# Side-chain substitutions in a nanobody against a PH domain-like protein

The starting design is a nanobody (VHH) that sits across several strands and neighbouring loops of its target, a PH domain-like protein from Mucoromycota. Every structure and outcome here is a computed prediction, untested by experiment.

Target sequence: MDPTARKAVNLNVLRRHDQNIVEIIDSSSYVVVYKFDKGAWTKKGVEGTLFVFKRCVQPVYGFIVMNRLGIDNFMAPLTDGMELEFKDEYIIYRTTDDDDIHGIWVFETKDRERIGKTLLE

Starting nanobody: QWQLVESGGGLVQAGGSLRLSCTASGFTGDIVIMGWYRQTAGNEREWVAFIGDSGYTDYADSVKGRFTISRDNAKNTVYLQMNSLKPEDTAVYYCAAVELSGTRFRRYWGQGTPVTVSS

Predicted structure:
């Protein structure tokens, strides 16, 4: 499939979840979402393609993991109340609620590096 | 202590088939990915195929439709069925595993098994 056509199809899929999404900035084909629990990463049951997106309203940026295992995706808006931390192979996403710490493991290390640079802006 | 033990390589003529296997043992953490990379002289290792602990599989474009990765959870073993082999598939094939222990992800490599495809 033509890369431009694939991007348009993916954008339409994302817009079904959030009509304010206007652009896909970047993607990584396989990531796994973990939740921090008792000093360890435990699976959240979400894995699939990660998309970094741009919205026409605040918050302007965020990312989503389109879940292949079930109907619940992982949506991570980049609001003022959240923090990102980047490790060798994963991204830590946390809100001001300390119980809500997630690790997003990225299969392709170069994708994690690129996406990290993009999300830090 | 951890081990990744590969087998199944060798010499085969073009159009032929080989089945590689890799058995993981001695890991204390969870193996979240197993897969195969290959390397030719003077080049970096390239990804071939992987299988996640969920059963999800994916393949490099150059091998799609010819190679199939599978696993036997009871034996903690992954297989790479390589069909319709071409001379360009000649490489050392490395089993790889990714372990999660606590919050630490680590990649491990087998010793490599040579595959030669003659024309």

Numbering is sequential along each chain and follows no antibody scheme. In CDR3, V98, L100, T103 and F105 cover an aromatic surface that includes the target's Y34, F36, W41, Y90 and W105. Beside them, the nanobody's I33, W47, F50 and Y56 gather around the target's Y30 and F107. Salt bridges join the nanobody's D53 to target K43 and its R107 to target E89.

Each candidate is built on, and compared with, the best design so far, called the template.

## S54T

Predicted binding is greatly reduced by S54T in CDR2. The serine hydrogen-bonds to the target's E47 and lies against its L69, whereas the threonine version cannot be placed reliably. Threonine keeps the hydroxyl, so its extra methyl may crowd the site or turn that hydroxyl away.

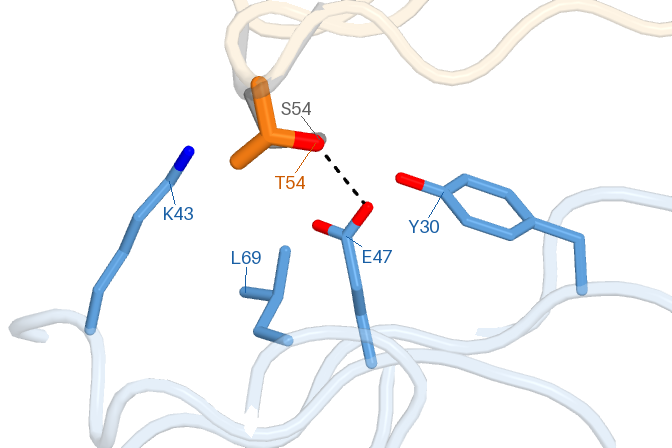
S54T is shown with the old side chain in gray, the new one in orange, and target residues Y30, K43, E47 and L69 in blue. In every panel, a dashed line is a polar contact in that particular model; only those that persist from model to model count as bonds in the text.

## V98W

V98W, in CDR3, is predicted to be very harmful. Valine rests against the target's W105, and with tryptophan no dependable binding mode emerges. An indole is probably too large for the space.

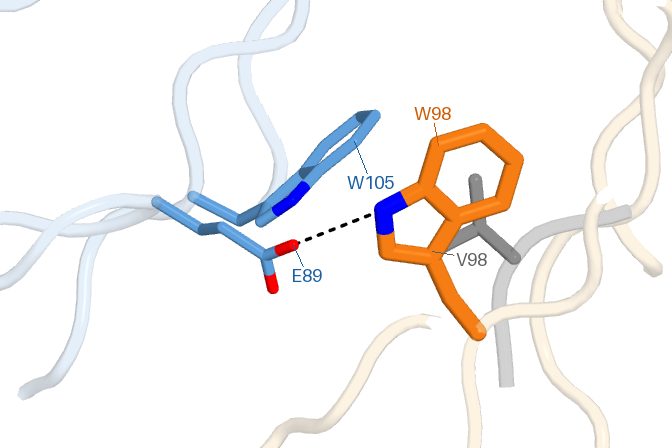
V98W is shown with the target's E89 and W105.

## L100N

With L100N, also in CDR3, predicted binding is much weaker. Leucine lies against the target's Y34 and W41, while the asparagine complex is too uncertain to interpret. A short polar amide is presumably a poor replacement for hydrocarbon beside these rings.

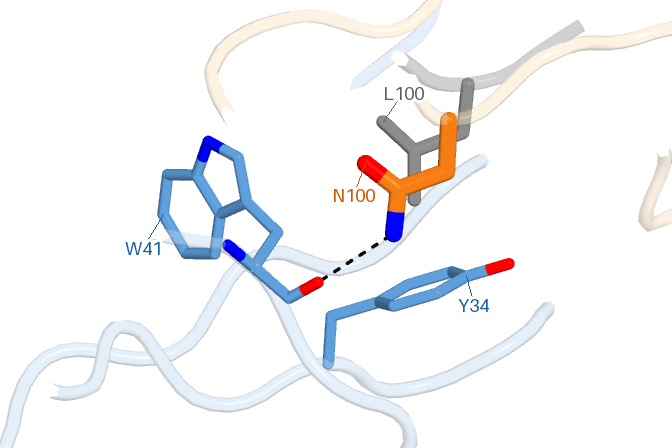
L100N appears alongside target residues Y34 and W41.

## F50N

The predicted effect of F50N is strongly negative. This CDR2 phenylalanine contacts Y30 and F107 in the target's loops, and without it the nanobody's placement becomes doubtful. Loss of the broad nonpolar face is a likely cause.

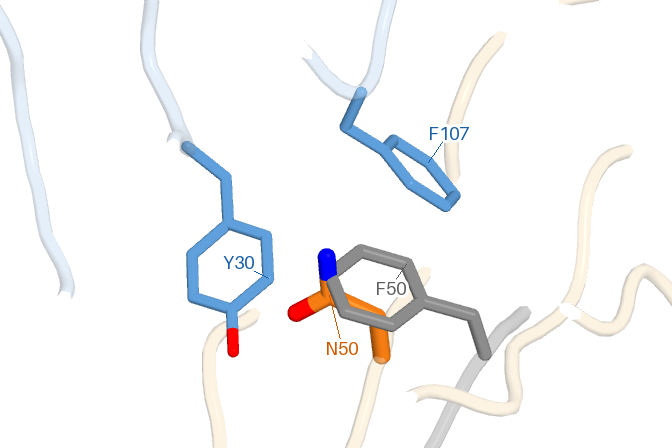
F50N is drawn with the target's Y30 and F107.

## F50Y

F50Y is predicted to diminish binding sharply. Tyrosine could in principle keep the ring contacts with the target's Y30 and F107, but no trustworthy structure results. Taken with asparagine, this suggests a site that tolerates polar groups poorly and may lack room for a hydroxyl.

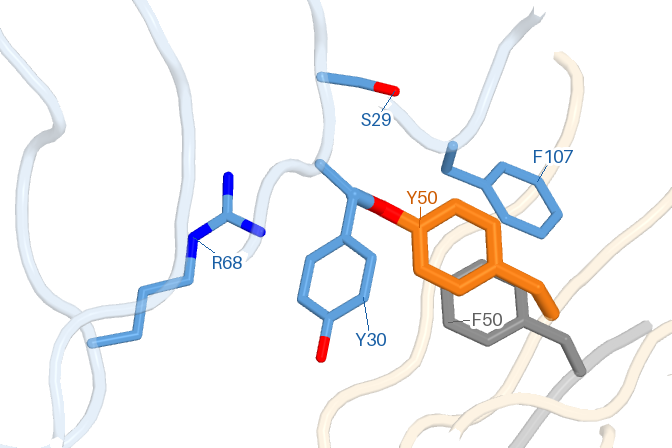
F50Y is shown among target residues S29, Y30, R68 and F107.

## V32I

Predicted binding is greatly improved by V32I in CDR1. Valine only grazes the target's Y34, whereas isoleucine settles against the target's W105. The added carbon seems to bring nonpolar surface within reach of that indole while preserving the beta branch. This candidate becomes the template.

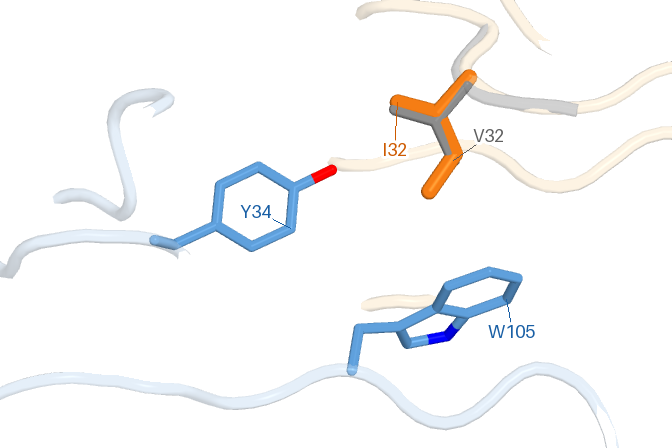
V32I appears with the target's Y34 and W105.

## D53Y

D53Y in CDR2 makes predicted binding far weaker. Aspartate pairs with the target's K43, although it also sits near the like-charged target E47. Tyrosine cannot form that salt bridge, and the complex is no longer well defined. The attraction may outweigh the repulsion, or the ring may simply be too bulky.

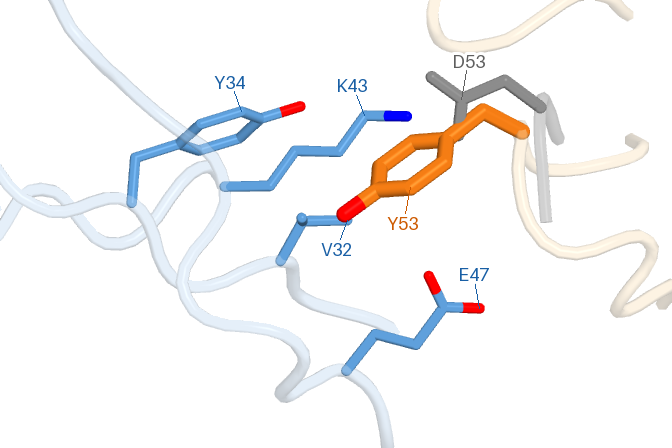
D53Y is drawn with target residues V32, Y34, K43 and E47.

## Y56D

Y56D, further along CDR2, is predicted to be harmful. Tyrosine lies against the target's Y30 and R68. Aspartate stays against R68 and forms a salt bridge with it, but gives up Y30 and brings negative charge near target E47. Contacts gained elsewhere, including a salt bridge from the nanobody's D58 to R68, apparently do not compensate.

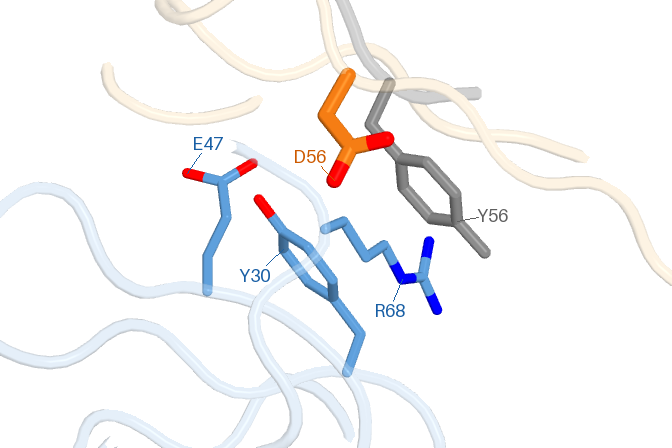
Y56D is shown with the target's Y30, E47 and R68.

## I33L

I33L in CDR1 is predicted to boost binding. In the template, isoleucine touches the target's Y30 and W105. Leucine keeps these and also reaches target F107, as isoleucine does in the starting design, while framework W47 gains a hydrogen bond to target E108. Moving the branch outward plausibly fits these rings better at no cost in volume. The template now carries V32I/I33L.

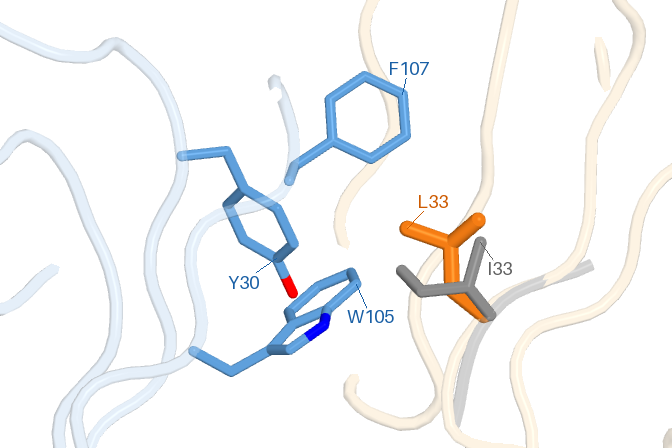
I33L appears among target residues Y30, W105 and F107.

## G52A

Predicted binding is essentially unchanged by G52A in CDR2. Glycine scarcely meets the target's Y30, and alanine makes fuller contact with it. There seems to be room for a methyl but little to gain, and the template keeps glycine.

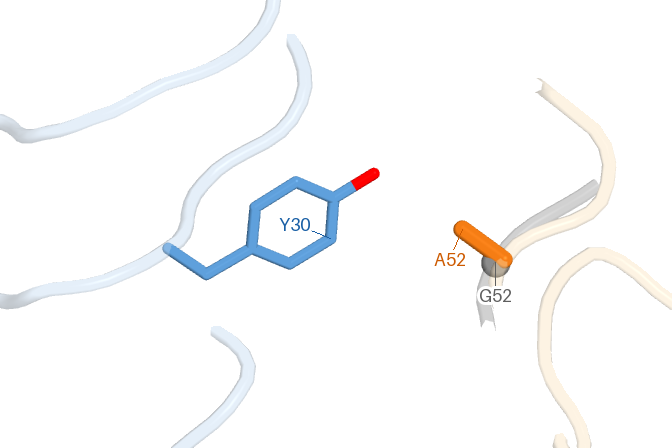
G52A is drawn beside the target's Y30.

## L100F

For L100F, the predicted effect is strongly negative. Phenylalanine contacts the target's Y34 and W41 just as leucine does, but the nanobody's T103 loses its packing against target F36, A40 and W41. The larger ring may hold its own place by displacing the tip of CDR3.

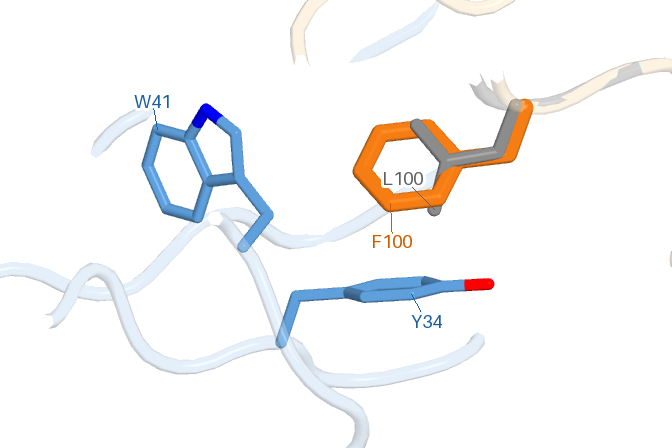
L100F is shown with target residues Y34 and W41.

## V98F

V98F leaves predicted binding much reduced. Phenylalanine retains valine's contact with target W105 and extends to target F107. However, the nanobody's R107 loses its packing against target E89 and its hydrogen bond to the F107 backbone. As with tryptophan, excess bulk is the likely problem, here apparently at a neighbour's expense.

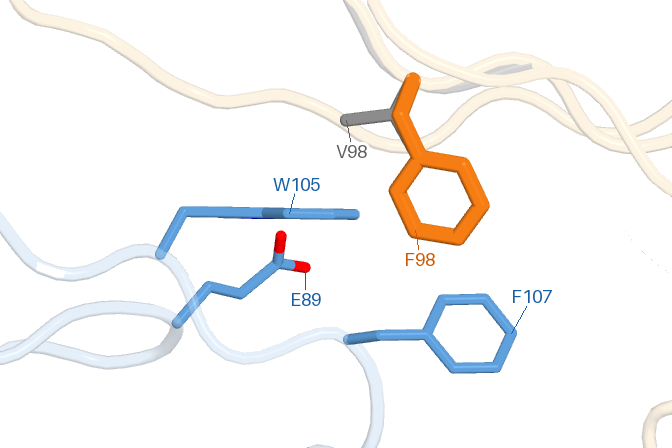
V98F appears with the target's E89, W105 and F107.

## I32L

Predicted binding is weaker with I32L. Both isomers lie against the target's W105, so the contacts do not explain the difference. Since valine also fares worse than isoleucine, the position may favor length and beta branching together.

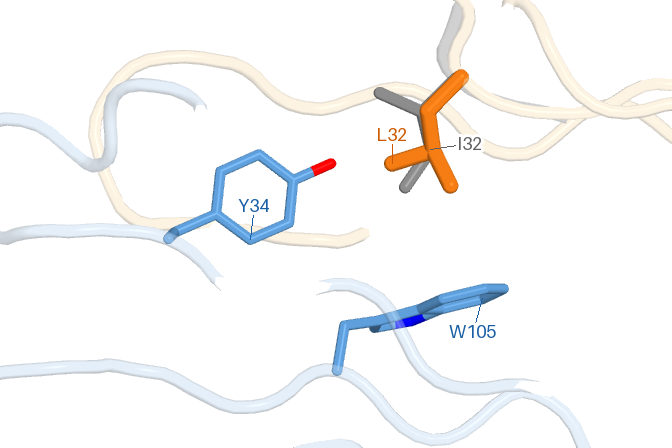
I32L is drawn with target residues Y34 and W105.

## L33W

L33W is predicted to be severely harmful. Leucine nests among the target's Y30, W105 and F107, while tryptophan leaves the docking uncertain. A site that distinguishes leucine from isoleucine probably cannot take a fused ring system.

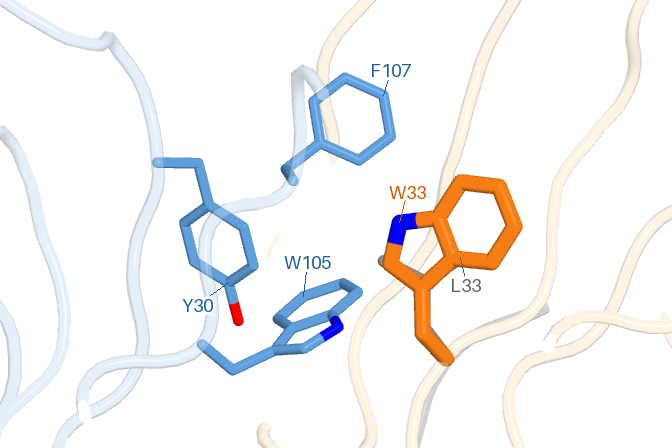
L33W is shown among the target's Y30, W105 and F107.

## Y56F

Y56F is predicted to be harmless, though it brings no clear gain. Phenylalanine preserves tyrosine's contacts with the target's Y30 and R68, which suggests that the ring does the work and the hydroxyl is dispensable. The template retains tyrosine.

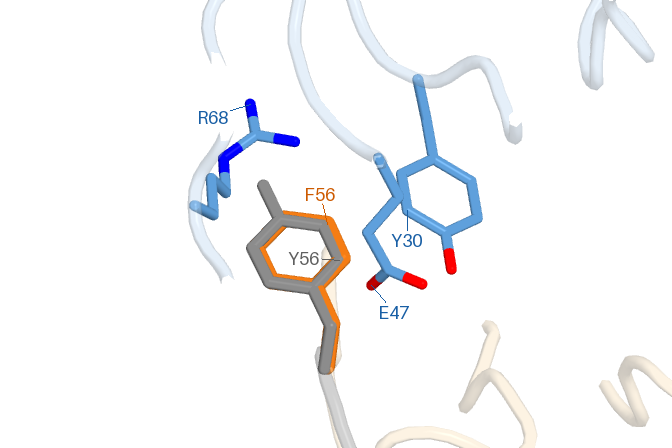
Y56F appears alongside target residues Y30, E47 and R68.

## Y56E

Y56E greatly diminishes predicted binding. Like aspartate, glutamate abandons the target's Y30 and pairs with its R68, which the nanobody's D58 also engages. The hydrogen bond from framework W47 to target E108 disappears too. Both acidic substitutions suggest that salt bridges cannot replace a ring against Y30, though they are made on different templates and are not directly comparable.

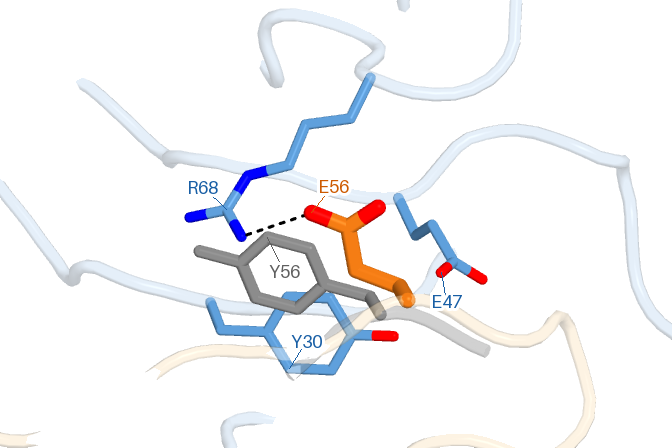
Y56E is drawn with the target's Y30, E47 and R68.

## The final design and what the target favors

The best design overall is V32I/I33L, with much stronger predicted binding than the start and a confidently modelled interface.

Final nanobody: QWQLVESGGGLVQAGGSLRLSCTASGFTGDIILMGWYRQTAGNEREWVAFIGDSGYTDYADSVKGRFTISRDNAKNTVYLQMNSLKPEDTAVYYCAAVELSGTRFRRYWGQGTPVTVSS

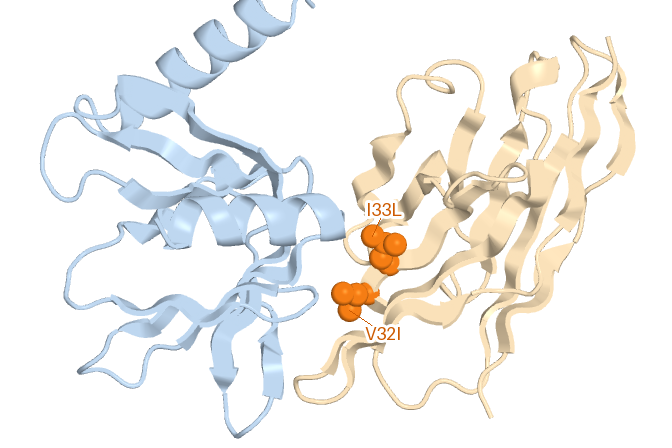
The whole final complex is shown with the target in pale blue, the nanobody in pale orange, and the V32I/I33L side chains as orange spheres.

The predictions favor closely fitted nonpolar side chains over this target's aromatic surface. In CDR1, that means isoleucine at 32 against target W105, and leucine at 33 among target Y30, W105 and F107. In CDR3, V98 and L100 are preferred to the larger rings tried. The nanobody's T103 and F105 extend this cover and its G102 hydrogen-bonds to the backbone of target W41, although no candidate varies these positions.

In CDR2, the predictions favor phenylalanine at 50 and either tyrosine or phenylalanine at 56, both against target Y30, with glycine or alanine at 52. They also favor short polar partners, D53 for target K43 and S54 for target E47. The nanobody's E44, W47 and R107, likewise unvaried, make polar links to the target's K110, E108 and E89, respectively.

On these predictions, the things to avoid in the nanobody are aromatic bulk at 33, 53, 98 and 100, polar groups at 50 and 100, a beta branch at 54, and an acid in place of the ring at 56.